# Substitutions in a nanobody against YjaB

The target is YjaB, a putative N-acetyltransferase from Oscillospiraceae, and the binder is a 112-residue nanobody. All structures, and all judgments of whether binding rises, falls or holds, are computed rather than measured.

Target sequence: MIKPYTPDCQDRVMAIWLESTVQGHPFLPRAYWEKNFPVVRDQYLPSAETTLYVEDGKILGFLSLIDGTFIGALFVDPAHQGKGVGRALVEDAKGRYPQLTLAVYAQNTGAIGFYQRMGFQVVTEQPNEDSGLPELLMAWQREN

Starting nanobody: EVQLVESGGGLVQAGGSLRLSCVASGIDIEYSRLAWYRQPPGNERDWVATIWGDLTDYADSVKGRFTVSRDNAKNTLYLQMNSLEPEDTATYYCWDNRKFIWGQGTLVTVSS

This is the structural model for those sequences.
Amino acid sequence: MIKPYTPDCQDRVMAIWLESTVQGHPFLPRAYWEKNFPVVRDQYLPSAETTLYVEDGKILGFLSLIDGTFIGALFVDPAHQGKGVGRALVEDAKGRYPQLTLAVYAQNTGAIGFYQRMGFQVVTEQPNEDSGLPELLMAWQREN
Amino acid sequence: EVQLVESGGGLVQAGGSLRLSCVASGIDIEYSRLAWYRQPPGNERDWVATIWGDLTDYADSVKGRFTVSRDNAKNTLYLQMNSLEPEDTATYYCWDNRKFIWGQGTLVTVSS
């Protein structure tokens, strides 16, 4: 079931984030993500609108919205991938907002495919302002 | 060093308009995801609008009244505010999430 983030979930959410982001970005070193860990934990996560996927009392994934309806994070525990957790989190966000946007590295073909299946379209490609690597700007809008 | 500097705030009557500017230095705003936030007196900062490439997004309370835009040649982010209401009174900040940089803010006061 989907439920809002509370600060007591921080350690679990950060563990999912680190394990999943490293797995999804083999083209960037683990040290890059570990360097960013304190900023994500202490600044990004507290300021985001975060929802959790919980099954049998266990958090299996999360989605964070920032700066409006930009998906800043969508991560699923690697041990529970392929069970529709990511889809459920995205569908929950679609139910709450008529527009969603995100960035995904061009080399992350798995994530691109996932978001395309979820109805997101590529808007443009540009360099990531921090890493310099190419990223895709993707968007979904509710049909009316 | 990265800096964001807001300007254009002031006193305006309800129904009026203002255009805010945020001049960036030390970054290239063409590729940045930039946002406007506002902090009403005695309250938390609230998200107002985001621009990233050609994509824009707005808080429900400002849709149809506010427009965010940028001028890459001037490295400047804009917020055009129309049909202002007293509840729009706030200090307005521009924000770059990836650089974790806020501007100093510019005060907008809307009189009834």
């Amino acid at each position: 079931m989907i439920k809002p983030y509370t600060p007591d979930c921080q350690d679990r959410v950060m563990a999912i984030w680190l394990e999943s982001t490293v797995q999804g970005h083999p083209f960037l070193p683990r040290a890059y993500w570990e360097k960013n860990f304190p900023v994500v934990r202490d600044q990004y996560l507290p300021s985001a609108e975060t929802t959790l996927y919980v099954e049998d009392g266990k958090i299996l994934g999360f989605l964070s919205l920032i700066d409006g309806t930009f998906i800043g994070a969508l991560f699923v525990d690697p041990a529970h991938q392929g069970k529709g957790v990511g889809r459920a989190l995205v569908e929950d966000a679609k139910g709450r907002y008529p527009q969603l946007t995100l960035a995904v590295y061009a080399q992350n073909t798995g994530a691109i495919g996932f978001y395309q299946r979820m109805g997101f379209q590529v808007v443009t490609e540009q360099p990531n302002e921090d890493s310099g690597l190419p990223e895709l700007l993707m968007a979904w809008q509710r049909e009316n | 060093e990265v800096q964001l500097v807001e300007s254009g705030g002031g006193l305006v009557q309800a129904g009026g308009s203002l255009r805010l500017s945020c001049v960036a230095s030390g970054i290239d705003i063409e590729y940045s995801r930039l946002a406007w936030y506002r902090q009403p007196p005695g309250n938390e900062r609230d998200w107002v609008a985001t621009i990233w490439g050609d994509l824009t997004d707005y808080a429900d309370s400002v849709k149809g009244r506010f427009t965010v835009s940028r001028d890459n040649a001037k490295n400047t982010l804009y917020l055009q505010m129309n049909s202002l209401e007293p509840e729009d009174t706030a200090t307005y900040y521009c924000w770059d999430n990836r650089k974790f940089i806020w501007g100093q803010g510019t005060l907008v006061t809307v009189s009834s």

Residues are numbered sequentially along each chain, not by an antibody scheme. The nanobody surrounds target D67 with R33, A35, Y37, W47, T50 and W95. Its CDR2 loop lays W52 and L55 across the target's strands, while R98 and K99 in CDR3 rest against target E129.

Each step modifies the incumbent, the best design so far, which at first is the starting nanobody.

## Step 1: W52I

Binder W52 lies against target F70, L102, A103 and L137. Introducing W52I leaves predicted affinity about unchanged.

Isoleucine keeps F70 and L137, suggesting that the large ring is dispensable. Elsewhere, target D67 loses its salt bridge with binder R33 but gains a hydrogen bond from binder N97. The incumbent stays.

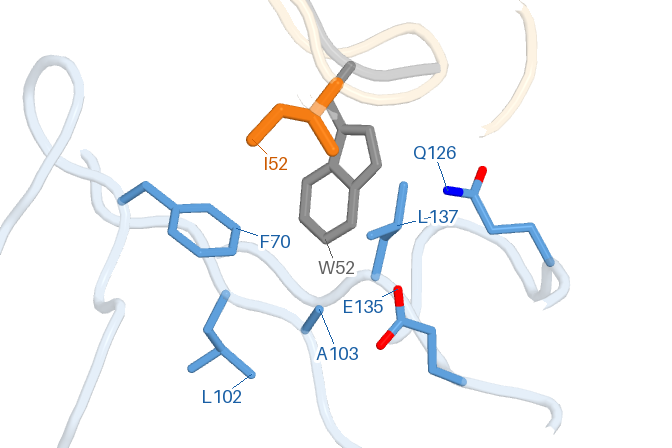
W52I beside target F70, L102, A103 and L137, with the old side chain gray, the new one orange and target residues blue. These views use one predicted model apiece and draw its polar contacts as dashes; the text follows the consensus of the predictions, so the two can differ.

## Step 2: R98E

Binder R98 touches target E129 and forms a salt bridge with E135. Once R98E is introduced, the nanobody becomes a weaker binder in the model.

Glutamate still touches E129, but the bridge is gone. Its negative charge probably suits this acidic patch poorly.

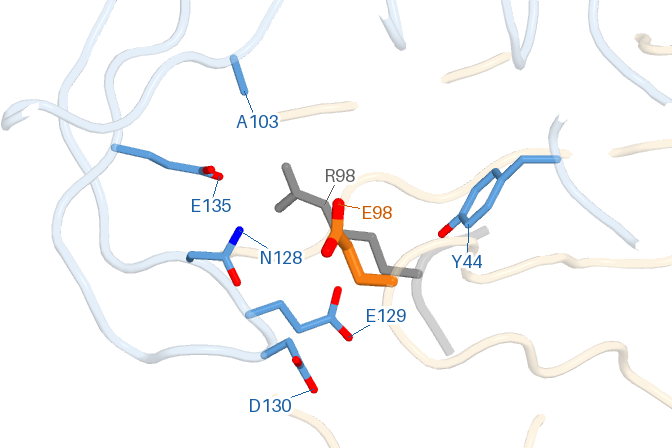
R98E near target E129, D130 and E135.

## Step 3: R33N

The binder is changed by R33N in CDR1, where arginine pairs with target D67 and leans on F70. What follows is a large predicted impairment.

Asparagine only grazes F70, and binder W47 and T50 lose their hydrogen bonds to the D67 backbone. The long, charged arginine may steady this whole cluster.

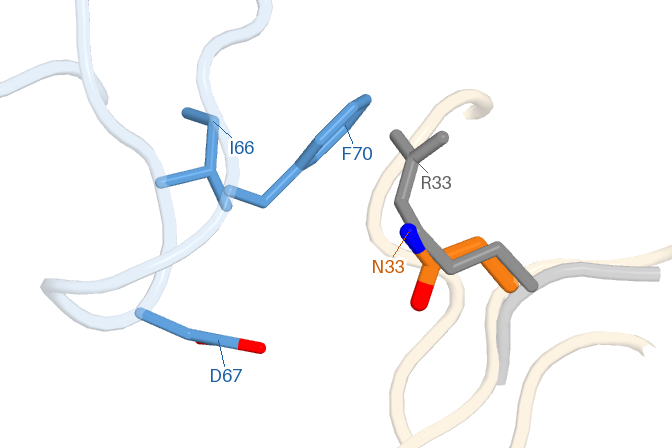
R33N beside target I66, D67 and F70.

## Step 4: Y31F+R33L

Binder R33 is replaced again, now with Y31, which rests on target Q126 and P127 and hydrogen-bonds to Q126 through its backbone. Following Y31F+R33L, the nanobody is expected to bind far less tightly.

The model cannot place this variant reliably, so contacts offer no explanation, and neither substitution can be blamed alone.

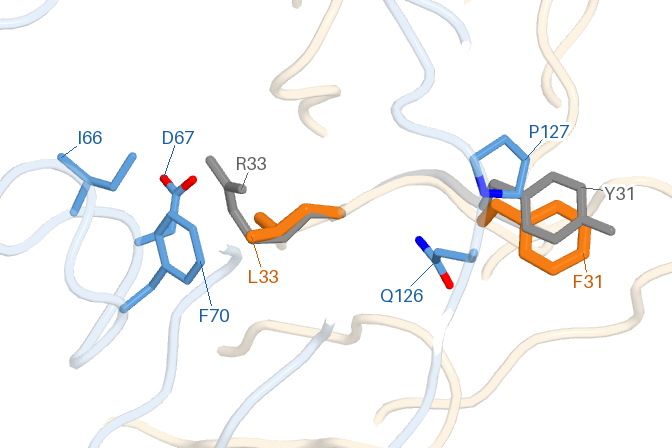
Y31F+R33L laid onto the incumbent's pose, near target D67, F70, Q126 and P127.

## Step 5: K99G+F100L

In CDR3, K99 touches target E129 and F100 touches target Q43. The modelled complex bearing K99G+F100L is likely looser than the incumbent's.

Leucine reaches target Q43 and Y44, while glycine makes no lasting contact. Lost charge, a more flexible loop or the missing ring could each contribute.

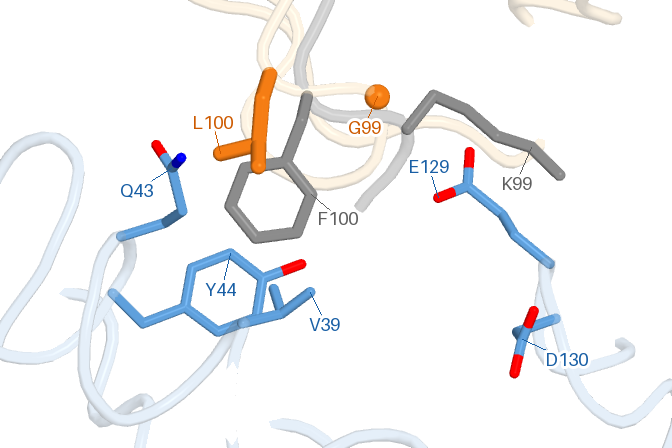
K99G+F100L near target Q43, Y44 and E129.

## Step 6: A35S+R98H

Binder A35, in CDR1, sits against target D67, while R98 meets target E129 and E135. Introducing A35S+R98H decreases predicted affinity.

Both positions change partners. Serine hydrogen-bonds to target E129, and histidine contacts target D67, F70 and T101. This exchange suggests a different, less favorable seating of the nanobody.

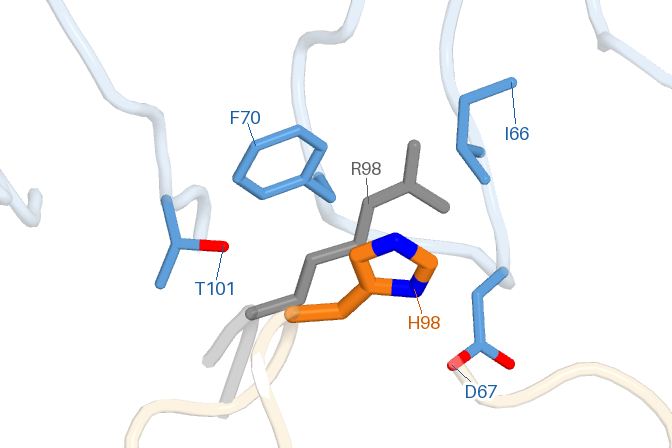
R98H near target D67, F70 and T101, with the incumbent laid onto the new pose.

## Step 7: D57Y

Binder D57, in CDR2, hydrogen-bonds to both the backbone and side chain of target T69. With D57Y, the nanobody is predicted to become a much weaker binder.

Tyrosine lies against target Q99 and T101 instead. That packing apparently cannot replace two well-placed hydrogen bonds.

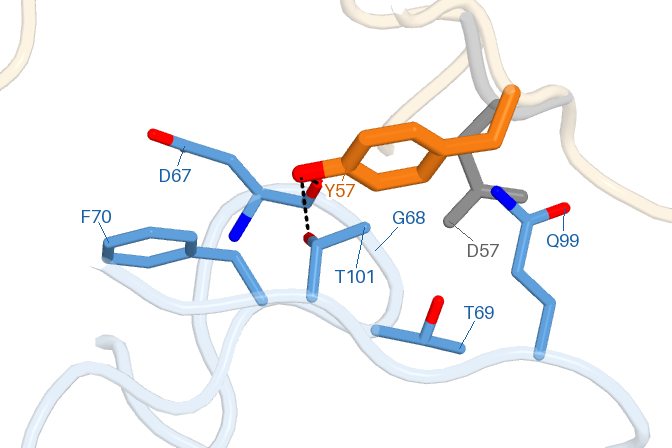
D57Y near target T69, Q99 and T101.

## Step 8: L55R

The substitution L55R changes a CDR2 leucine nestled among target T101, V123, L137 and A139. The computed result is severely impaired binding.

Arginine keeps only T101 and L137, and binder D57 loses its bond to the target's T69 backbone. This largely nonpolar patch probably accommodates a charge badly.

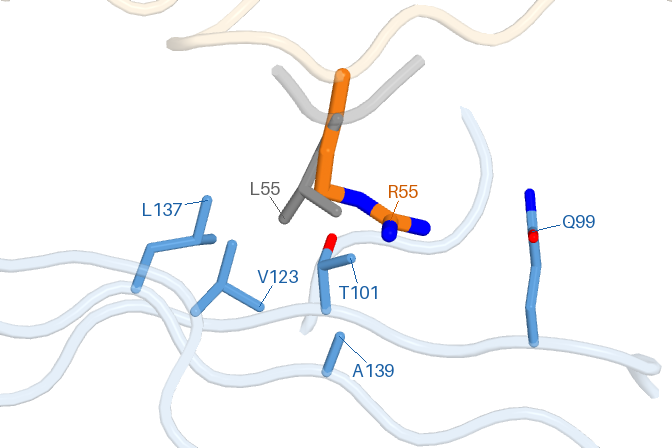
L55R among target T101, V123, L137 and A139.

## Step 9: D57G

Here the binder side chain that holds target T69 is removed altogether. Following D57G, the nanobody is expected to bind much less tightly.

Glycine merely brushes target Q99. Since bulky and tiny replacements both fare badly, the lost T69 bonds are the likely common cause.

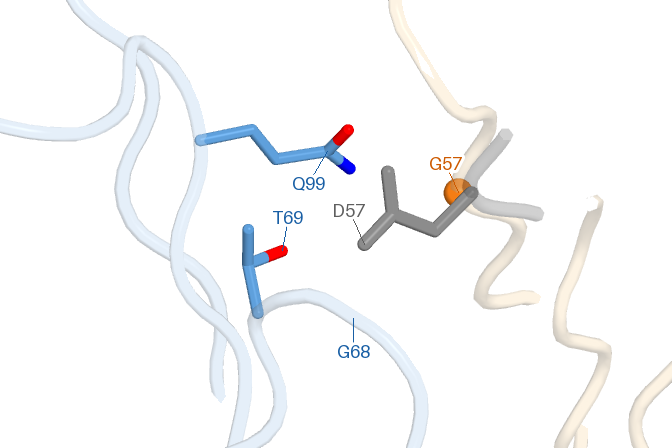
D57G near target G68, T69 and Q99.

## Step 10: Y31D+D57Y

Binder Y31 contacts target Q126 and P127, and D57 holds target T69. The complex bearing Y31D+D57Y is predicted to be far looser than the incumbent's.

No dependable binding arrangement emerges. D57Y is very costly by itself, so the effect of Y31D remains unknown.

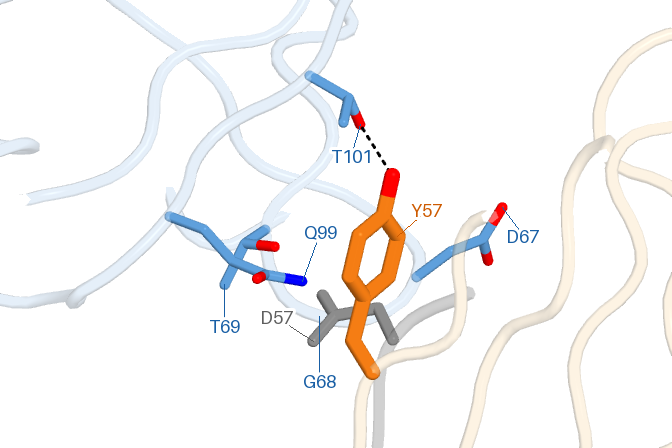
D57Y, from the pair Y31D+D57Y, with target T69, Q99 and T101.

## Step 11: K99N

Binder K99 rests on target E129. Introducing K99N leaves computed affinity essentially unchanged.

Asparagine finds no stable partner, but binder R98 moves its salt bridge from target E135 to E129 and touches D130, which may compensate. The starting design remains the incumbent.

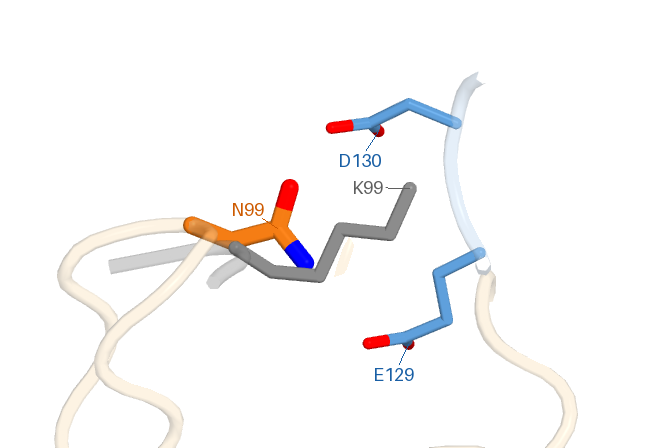
K99N beside target E129 and D130.

## Step 12: W52H

This step returns to the CDR2 tryptophan covering target F70, L102, A103 and L137. Once W52H is introduced, the nanobody becomes a tighter binder in the model, and the substitution is carried forward.

Like isoleucine, histidine keeps F70 and L137, but it also hydrogen-bonds to target Q126. A compact ring that combines packing with polar bonding may explain the difference.

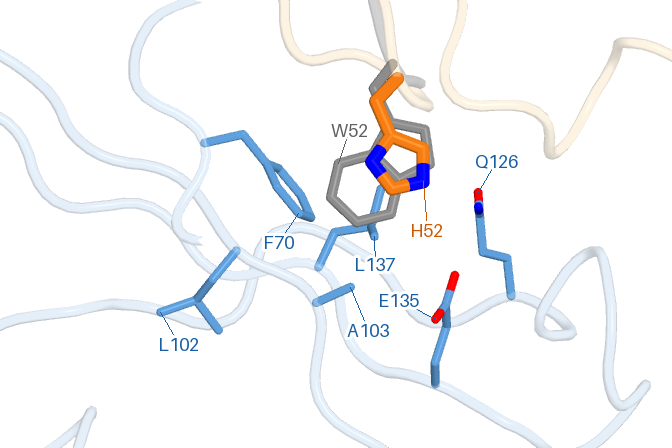
W52H among target F70, Q126 and L137.

## Step 13: D28N+K99R

The W52H incumbent is changed by D28N+K99R. Binder D28, in CDR1, has no persistent target contact, while K99 touches target E129. What follows is a predicted enhancement, and both substitutions are kept.

Binder N28 stays unengaged, while R99 and R98 both form salt bridges with E129, and binder D96 no longer holds its like charge close to that glutamate. Two hydrogen bonds disappear, from binder H52 to target Q126 and from the binder's N97 backbone to target Y44. Better charge pairing is a plausible reason for the gain, though neither substitution is tested alone.

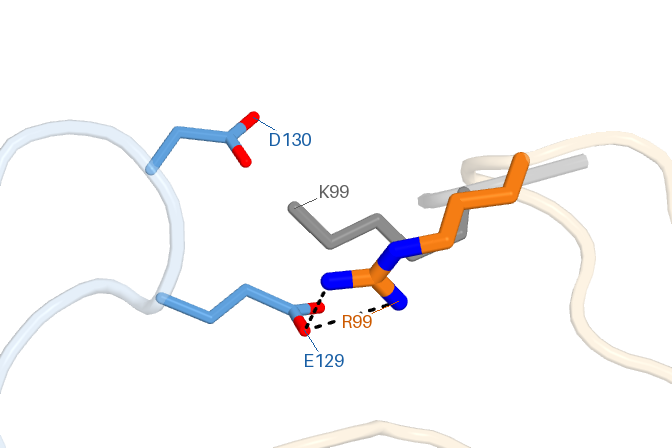
K99R beside target E129 and D130.

## Step 14: N97L

Binder N97, in CDR3, only skims target Y44, I66 and D67. Following N97L, the nanobody is expected to bind about as tightly as the incumbent.

Leucine settles against target Y44, S47 and I66, and binder H52 regains its bond to target Q126. The contacts do not explain why this brings no clear gain. N97L is not kept.

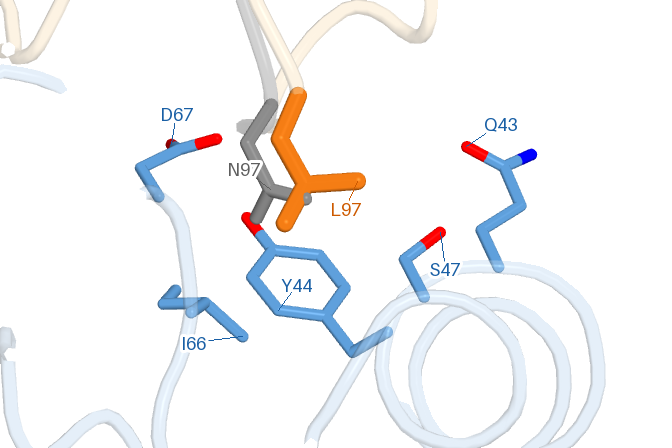
N97L near target Y44, S47, I66 and D67.

## Step 15: R98G

In the incumbent, R98 forms salt bridges with target E129 and D130. The modelled complex bearing R98G is likely much looser.

Glycine hardly reaches E129, the nanobody shifts, and binder S32 loses its hydrogen bond to E129. Arginine thus appears to anchor the binder on this acidic loop.

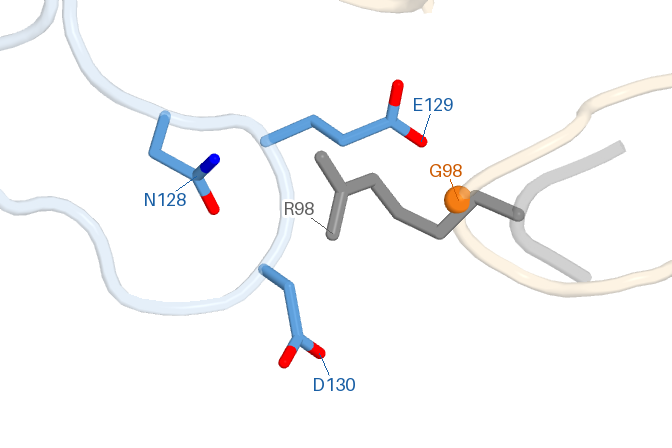
R98G beside target N128, E129 and D130.

## The final design: D28N+W52H+K99R

The best design overall comes from step 13 and carries D28N+W52H+K99R. Its predicted binding is far better than the starting nanobody's, and its interface is modelled with confidence.

Final sequence: EVQLVESGGGLVQAGGSLRLSCVASGINIEYSRLAWYRQPPGNERDWVATIHGDLTDYADSVKGRFTVSRDNAKNTLYLQMNSLEPEDTATYYCWDNRRFIWGQGTLVTVSS

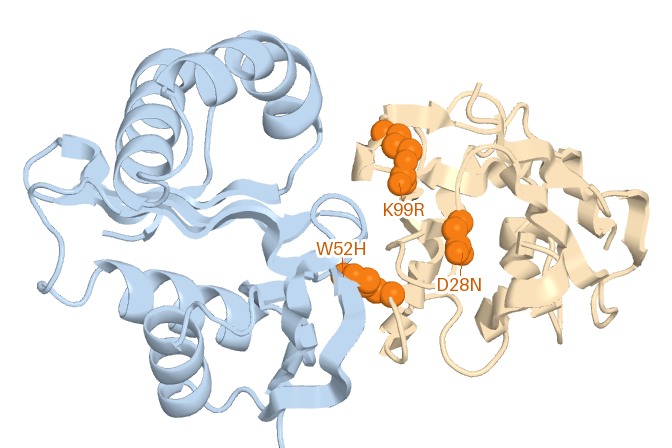
The final complex, with the target pale blue, the binder pale orange and the side chains changed by D28N+W52H+K99R as orange spheres.

## What this target wants from a binder

The predictions favor positive charge at two acidic sites. Binder R33 pairs with target D67, supported by hydrogen bonds from binder Y37, W47, T50 and W95, while binder R98 and R99 engage the target loop bearing E129 and D130.

On the target's strands, they favor a nonpolar leucine at binder position 55 and a compact, polar histidine at 52. Target T69 is best served by the short, hydrogen-bonding aspartate at binder position 57.

They argue against replacing binder R33, D57 or R98, placing arginine at 55, or assuming that extra packing, as at 97, must help.